# Tuning a minibinder against a DUF4440 protein

The target is a bacterial DUF4440 domain-containing protein: MRGSLSVTPDEEVRRTMEAIKAAWREKRPRDMAPYLHQDVTIAFPGFGAMVKGRDLLIATFVQFGDMARVIEYREFDLDVQVIGHTAVVTFRFDMVYEREKNKREHSTGRDLWVFARHDDRWLVVWRTMLDVAEEAVH

The starting binder has 69 residues: MRNDFLDPERREAFRKIFPLYEKLRDAGFSGFNFYELQGLAFTKPEEILAFDQSSSPEEVAAFLERLLR

The site on the target combines a helical stretch from D55 to M67, a greasy patch around P45, F64 and M129, and charged strand residues including R99, K103, E105 and E134. The binder meets it with its N-terminal loop and first two helices. All structures and binding effects here are computed, and none has been measured.

Each mutant is compared with the parent sequence, the best design up to that point. Changed residues belong to the binder, and their contact partners to the target.

## N3→Y, F5→Y, F18→V, R25→Q

Q: In the loop, N3 hydrogen-bonds to A59's backbone and F5 rests on R30, D55, I58 and A59. In helix 1, F18 touches M67 and R25 pairs with E105. What does replacing all four do?

A: The mutant is predicted to be neutral. Y3 shifts to V62, Q63 and D66, Y5 keeps its partners, and V18 loses M67. Q25 hydrogen-bonds to R99 and E105, perhaps offsetting the lost salt bridge.

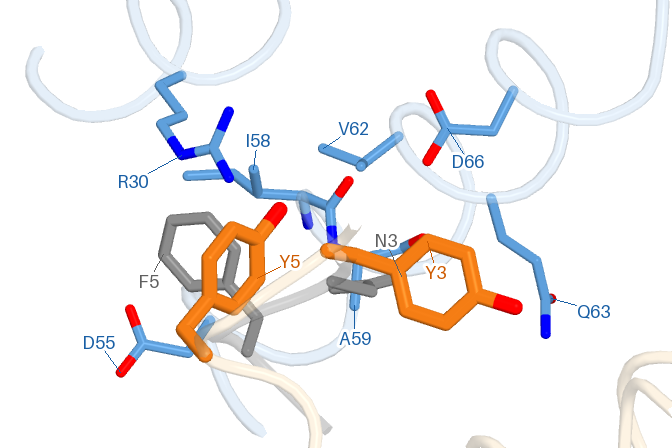
F5→Y and N3→Y near target R30, A59 and V62, with old side chains gray, new ones orange and target residues blue. These views use one predicted model apiece and draw its polar contacts as dashes; the discussion ignores those that don't recur across predictions.

## L6→E, F18→W, R25→Q

Q: Loop residue L6 lies against A59. What if it becomes acidic, while F18 grows beside M67 and R25 again gives up its charge near E105?

A: The ranking hardly moves. E6 finds no lasting partner and binder N3 lets go, while W18 spans M67 and R99, and Q25 hydrogen-bonds to E105. Those loop contacts may be dispensable.

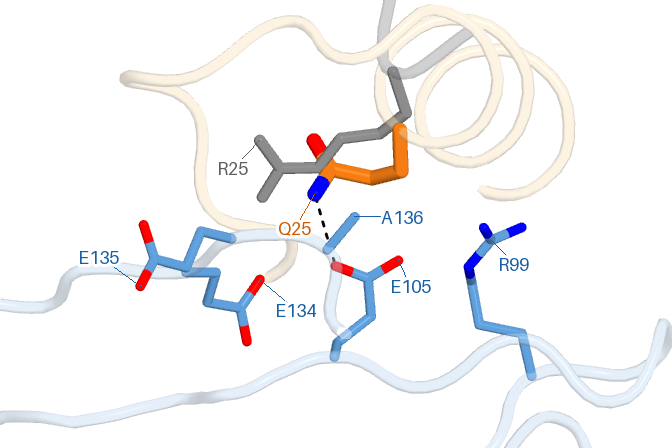
R25→Q beside target R99, E105 and E134.

## R25→M, Q38→N

Q: Besides pairing with E105, R25 bonds to E134's backbone. Q38, in helix 2, hydrogen-bonds to Q63 and T60's backbone. Can methionine and asparagine stand in?

A: This mutant scores far below the parent sequence, with no reliable binding arrangement predicted. Methionine cannot replace those hydrogen bonds and asparagine may be too short, so either could be responsible.

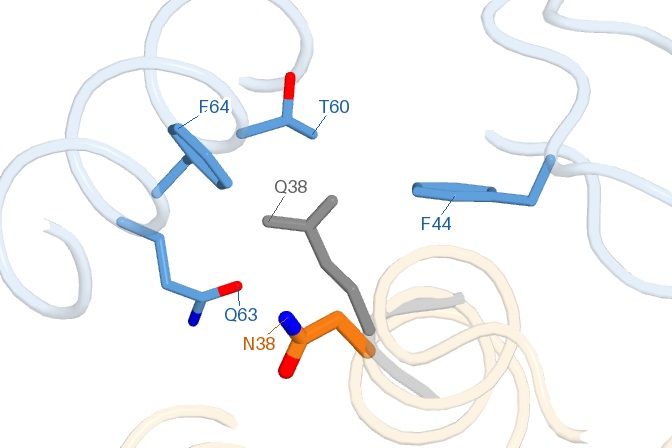
Q38→N overlaid on the parent's pose, near target F44, T60 and Q63.

## L6→V, F18→Y, G39→K, L40→M

Q: L6 touches A59 and F18 touches M67. In helix 2, G39 grazes F44 and A49, while L40 has no regular partner. How do these replacements fare?

A: They rank far worse, and the complex cannot be placed confidently. A long, charged lysine may fit poorly where glycine sat, though nothing isolates that change.

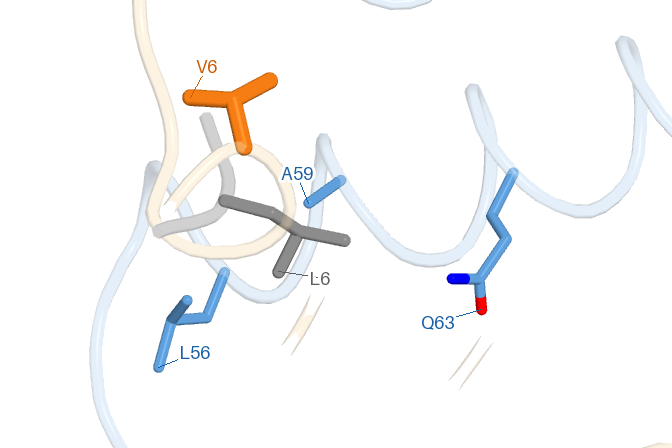
L6→V superimposed on the parent's pose, near target L56, A59 and Q63.

## F5→Y, R25→Y, Y35→I

Q: Y35, in helix 2, covers P45, F64, M129 and V132. What if it loses its ring, while tyrosines replace F5 by I58 and R25 by E105?

A: The combination is predicted to be deleterious. I35 retains only P45 and M129, Y25 leaves E105 for K103 and A136, and Y5 keeps the old contacts. Thinner packing and the missing salt bridge are both plausible costs.

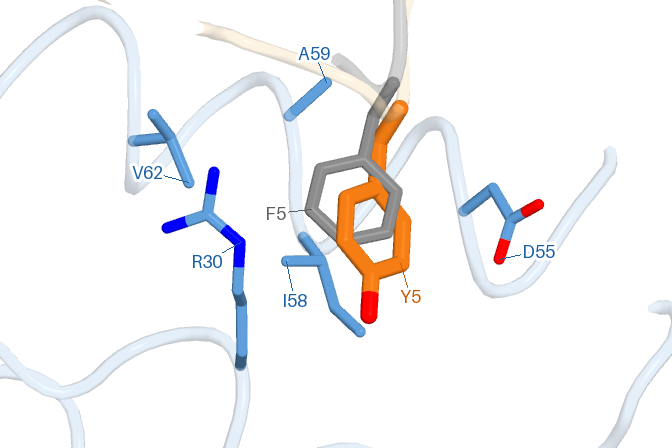
F5→Y against target R30, D55, I58 and A59.

## F14→Q, F34→Y, Y35→W

Q: F14, in helix 1, leans on Q63. F34, in helix 2, contacts F64 and M67, next to Y35 on the greasy patch. What comes of a polar residue at 14 and larger aromatics at 34 and 35?

A: The mutant scores level with the parent sequence. Q14 still meets Q63, Y34 hydrogen-bonds to it, and W35 extends to M95 and S107. The patch apparently has room for a bigger ring.

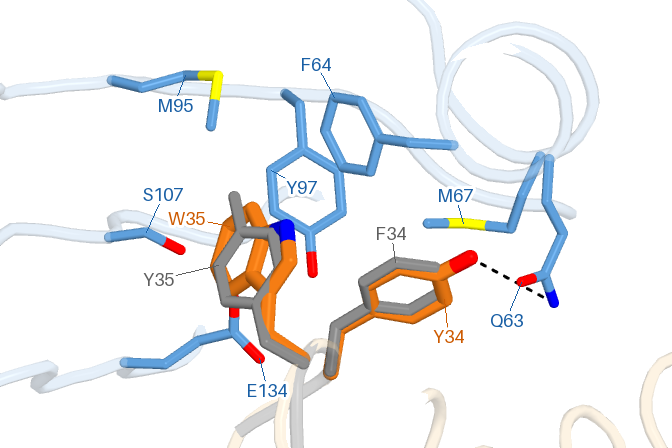
Y35→W and F34→Y among target Q63, F64, M95 and S107.

## F18→Y, Y35→F

Q: What if F18, against M67, gains a hydroxyl while Y35, against P45, F64, M129 and V132, loses one?

A: The pair scores above the parent sequence and takes its place. Y18 keeps M67 and hydrogen-bonds to R99's backbone, while F35 trades V132 for M95. A hydroxyl may be more useful beside a backbone partner than among greasy side chains. Y18 also appeared in an earlier, much poorer mutant, so its company matters.

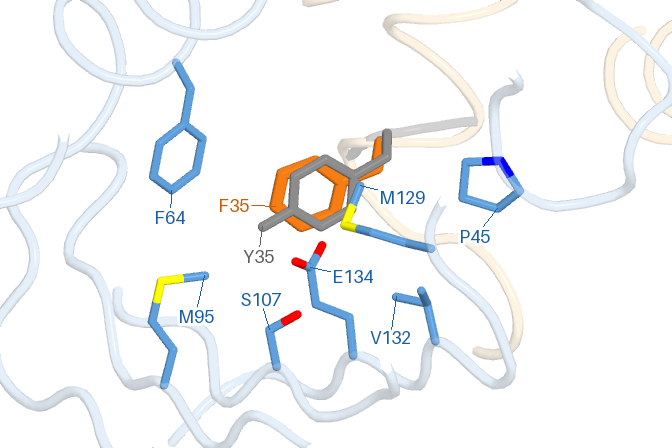
Y35→F near target P45, F64, M95 and M129.

## F14→V, R25→A, F42→E

Q: F14 sits by Q63, and R25 now pairs with both E105 and E134. F42, in helix 2, nestles against F44, L56, A59, T60 and Q63. Can the first two shrink and the third turn acidic?

A: The result ranks far worse, without a dependable modelled complex. Alanine removes the salt bridges and glutamate puts charge on a largely nonpolar surface, both likely to be costly.

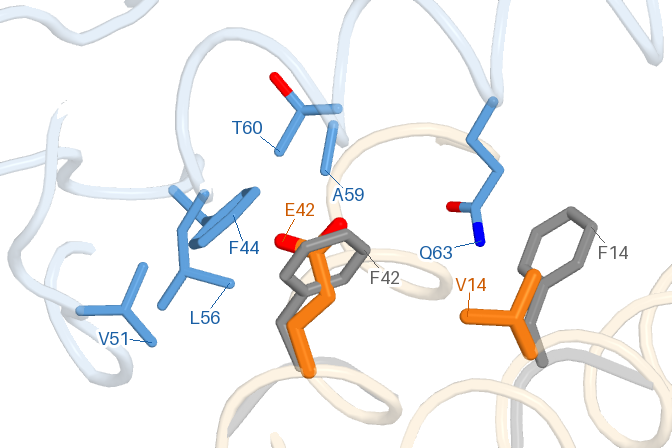
F42→E and F14→V laid over the parent's pose, near target F44, L56 and Q63.

## M1→L, Y21→W, E22→Q, F34→Y

Q: M1 touches V62, and F34 lies on F64 and M67. In helix 1, Y21 hydrogen-bonds to E134, and E22 pairs with R99 and K103 but sits near E100. What do these changes bring?

A: They are predicted to be beneficial, and all four carry forward. W21 lies against R99, Q22 hydrogen-bonds to R99, Y34 bonds to Q63, and L1 merely brushes D66. Glutamine may help by staying polar without repelling E100, but the credit cannot be divided.

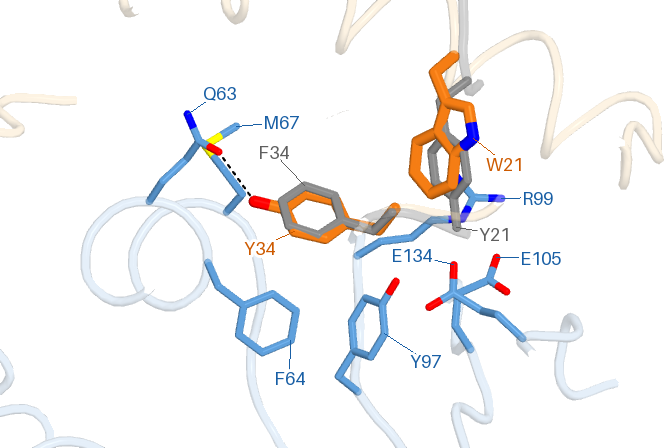
F34→Y and Y21→W with target Q63, F64, R99 and E134.

## L1→H, D7→Y, F14→Y, E36→K

Q: L1 and D7 only skim D66 and L56. F14 contacts Q63 and M67, and E36, in helix 2, touches P45 and G46. What follows from new rings and a reversed charge?

A: The mutant falls far below the parent sequence. H1 and Y7 hold nothing, Y14 loses M67, K36 loses G46, and binder N3 detaches. These modest losses do not clearly explain so large a drop.

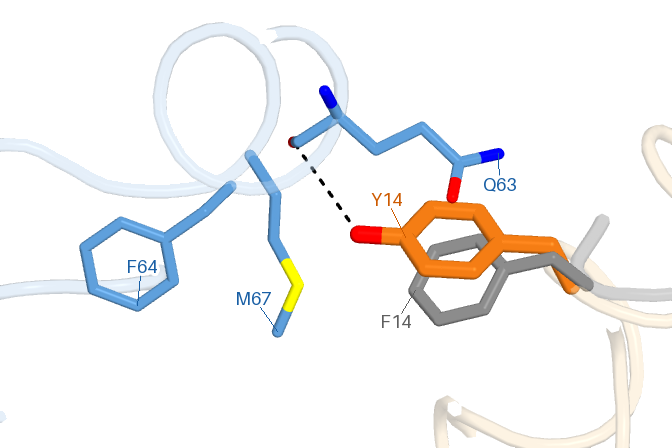
F14→Y beside target Q63, F64 and M67.

## S30→D, F42→M

Q: The binder's S30, in a loop, has no stable target contact, while F42 packs against F44, L56, A59 and T60. How do aspartate and methionine do?

A: They are predicted to be strongly deleterious, and no trustworthy pose emerges. The new charge might disturb the loop leading into helix 2, but this pair cannot separate the two effects.

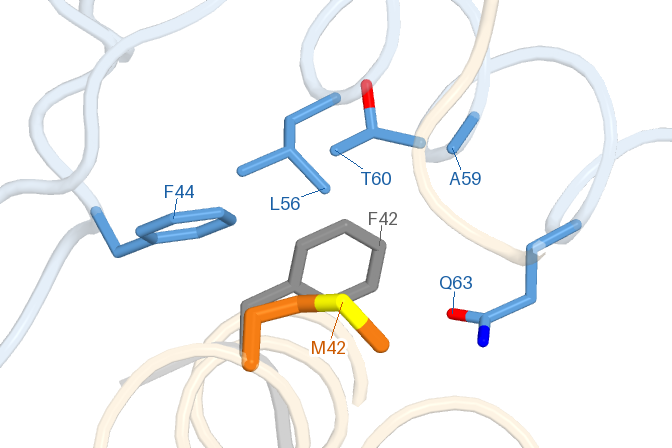
F42→M mapped onto the parent's pose, near target F44, L56 and T60.

## D26→A, F35→Q, G39→L, T43→V

Q: D26, in helix 1, forms salt bridges with R99 and K103. Along helix 2, F35 covers the greasy patch, G39 skims F44 and F47, and T43 meets F44 and A49. What if all are replaced?

A: The mutant ranks far worse, and its placement is uncertain. Lost charge pairing, a polar group on the patch and crowding at 39 could each contribute.

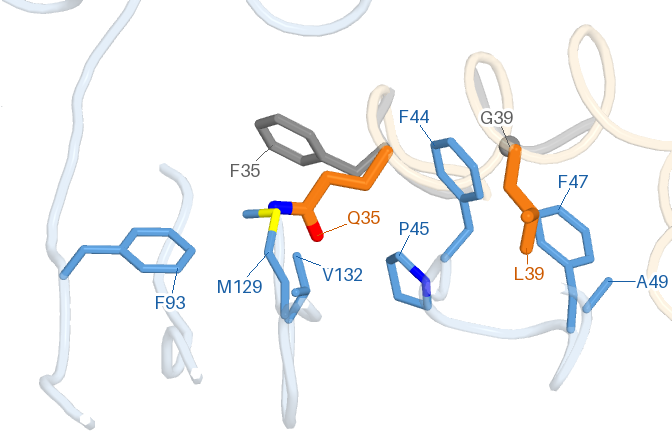
F35→Q and G39→L overlaid on the parent's pose, near target F44, P45 and M129.

## N3→Y, D4→E, F14→H, E36→I

Q: N3 holds A59 and V62, and its neighbor D4 pairs with target R30. F14 touches Q63 and M67, and E36 touches P45 and G46. How does this set fare?

A: It scores far below the parent sequence. Y3 moves to Q63, E4 loses R30, I36 keeps only P45, and both H14 and binder Y18 lose M67. Since Y3 appeared in a neutral mutant, the other changes look more suspect.

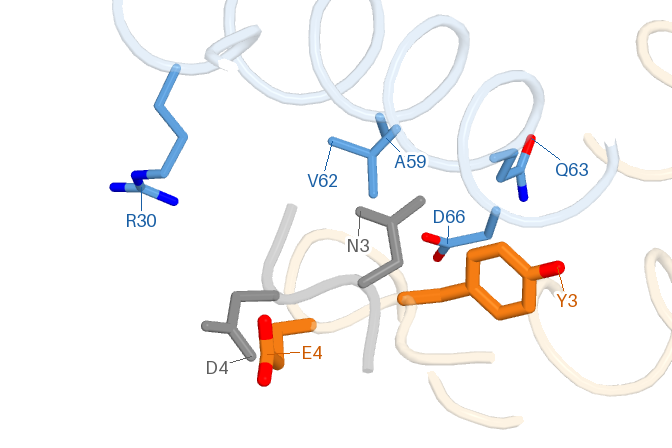
N3→Y and D4→E near target R30, A59 and Q63.

## R25→Q, Y34→K

Q: R25 pairs with E105, while Y34 rests on F64 and bonds to Q63 and, through its backbone, E134. Can glutamine and lysine take over?

A: The predicted effect is strongly deleterious, with no convincing complex. Q25 featured in neutral mutants of the starting design, so replacing the ring on F64 with a charged chain is the likelier cause.

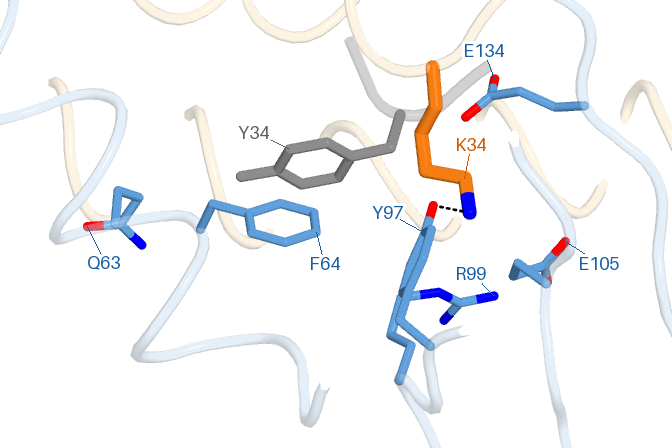
Y34→K near target Q63, F64 and E134.

## F42→M, L68→A

Q: F42 contacts F44, L56, A59 and T60, and L68, in helix 4, touches F47. What happens when both are slimmed down?

A: The mutant ranks about the same. M42 keeps F44 and T60, and A68 leaves the target. Methionine thus seems acceptable at 42, which points to S30→D in the earlier drop.

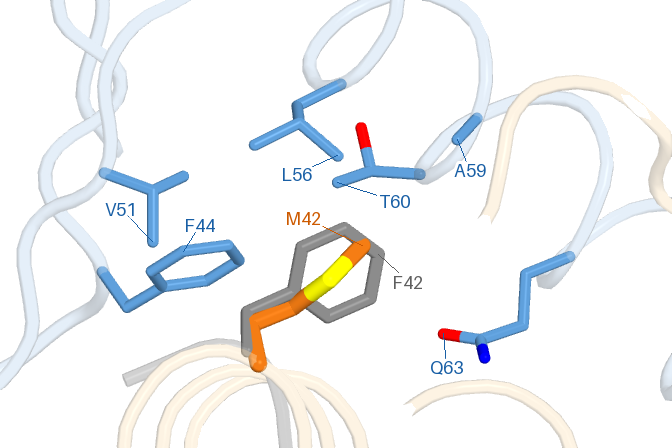
F42→M among target F44, V51, L56 and T60.

## N3→I, Y18→F, D26→W

Q: N3 and Y18 hydrogen-bond to the backbones of A59 and R99, and D26 pairs with R99 and K103. What do hydrophobic replacements do?

A: They rank far worse. I3 touches V62 and Q63, F18 keeps only M67, W26 finds no partner, and binder Q22 switches from R99 to E100. The weakened polar network around R99 is a plausible cause.

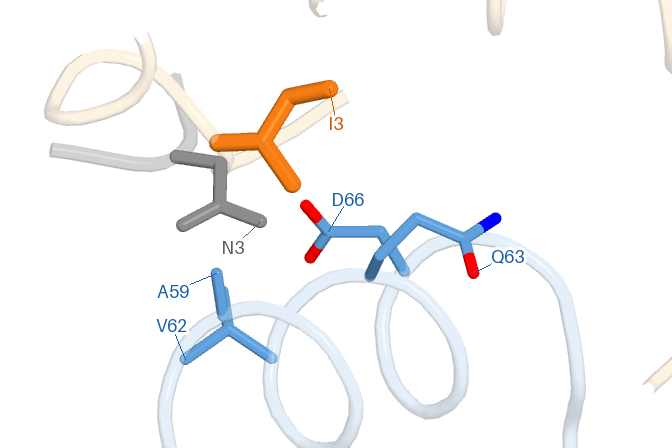
N3→I near target A59, V62 and Q63.

## F14→W, D26→S, E36→D, G39→Q

Q: F14 meets Q63 and M67, D26 pairs with R99 and K103, E36 touches P45 and G46, and G39 lies near F44. What if 14 and 39 grow while 26 and 36 shrink?

A: The mutant scores below the parent sequence. S26 and D36 disengage, W14 loses M67, and binder Q22 again leaves R99. Q39 settles against F44 and A49, so a side chain can fit there, but it apparently does not offset the losses.

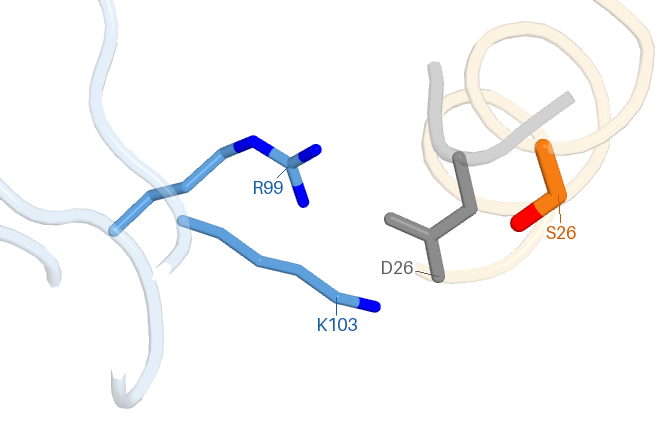
D26→S beside target R99 and K103.

## F5→L, R10→Q, F42→M

Q: F5 lies on R30, D55, I58 and A59. R10, in helix 1, touches L56, as does F42 alongside F44, A59 and T60. How do smaller side chains fare?

A: The trio is predicted to be beneficial and becomes the parent sequence. L5 keeps all but R30, Q10 only brushes L56, and M42 swaps A59 for V51. Binder W21 gains Y97 and E105, though binder D26 loses its salt bridge to R99. Flexible methionine may fit better with these neighbors, since it brought no gain in other combinations.

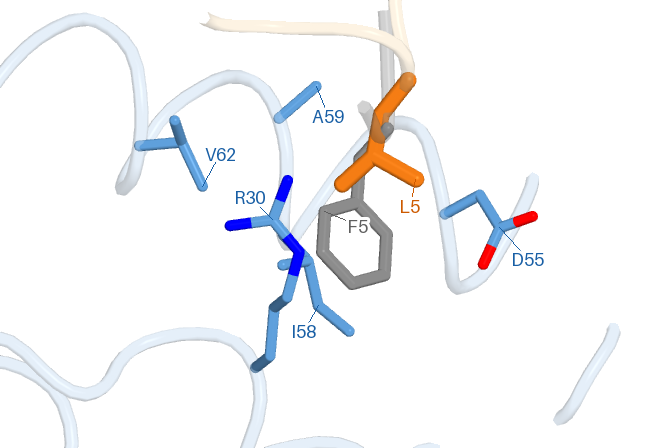
F5→L against target D55, I58 and A59.

## The resulting design

That last mutant is the overall best, ranking far better than the start with a confidently predicted interface. It carries M1→L, F5→L, R10→Q, F18→Y, Y21→W, E22→Q, F34→Y, Y35→F and F42→M.

Its sequence is: LRNDLLDPEQREAFRKIYPLWQKLRDAGFSGFNYFELQGLAMTKPEEILAFDQSSSPEEVAAFLERLLR

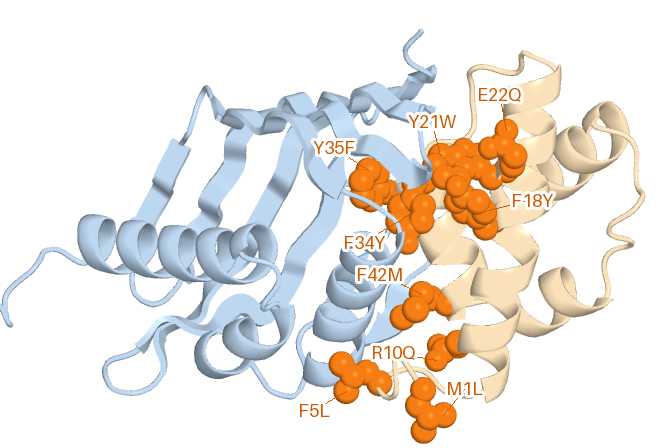
The final complex, with the target pale blue, the binder pale orange and changed side chains as orange spheres.

## What this target wants

The predictions favor a hydrophobic face on binder helix 2: aromatics at 34 and 35 against target F64 and its surroundings, and methionine or phenylalanine at 42 against target F44 and L56. Between them, binder Q38 hydrogen-bonds to the backbone of target T60.

On helix 1, they favor Y18 reaching the backbone of target R99, W21 lying against that arginine, Q22 hydrogen-bonding to it, and R25 or another hydrogen-bond donor facing target E105. The N-terminal loop looks more forgiving, with leucine or an aromatic at 5 covering target I58 and A59.

The predictions argue against charge at binder positions 34 and 42, a nonaromatic residue at 35, and aspartate at 30. Every mutant replacing binder D26, E36, Q38 or G39 also ranks worse. Because changes always come in groups, these are leads to test one at a time.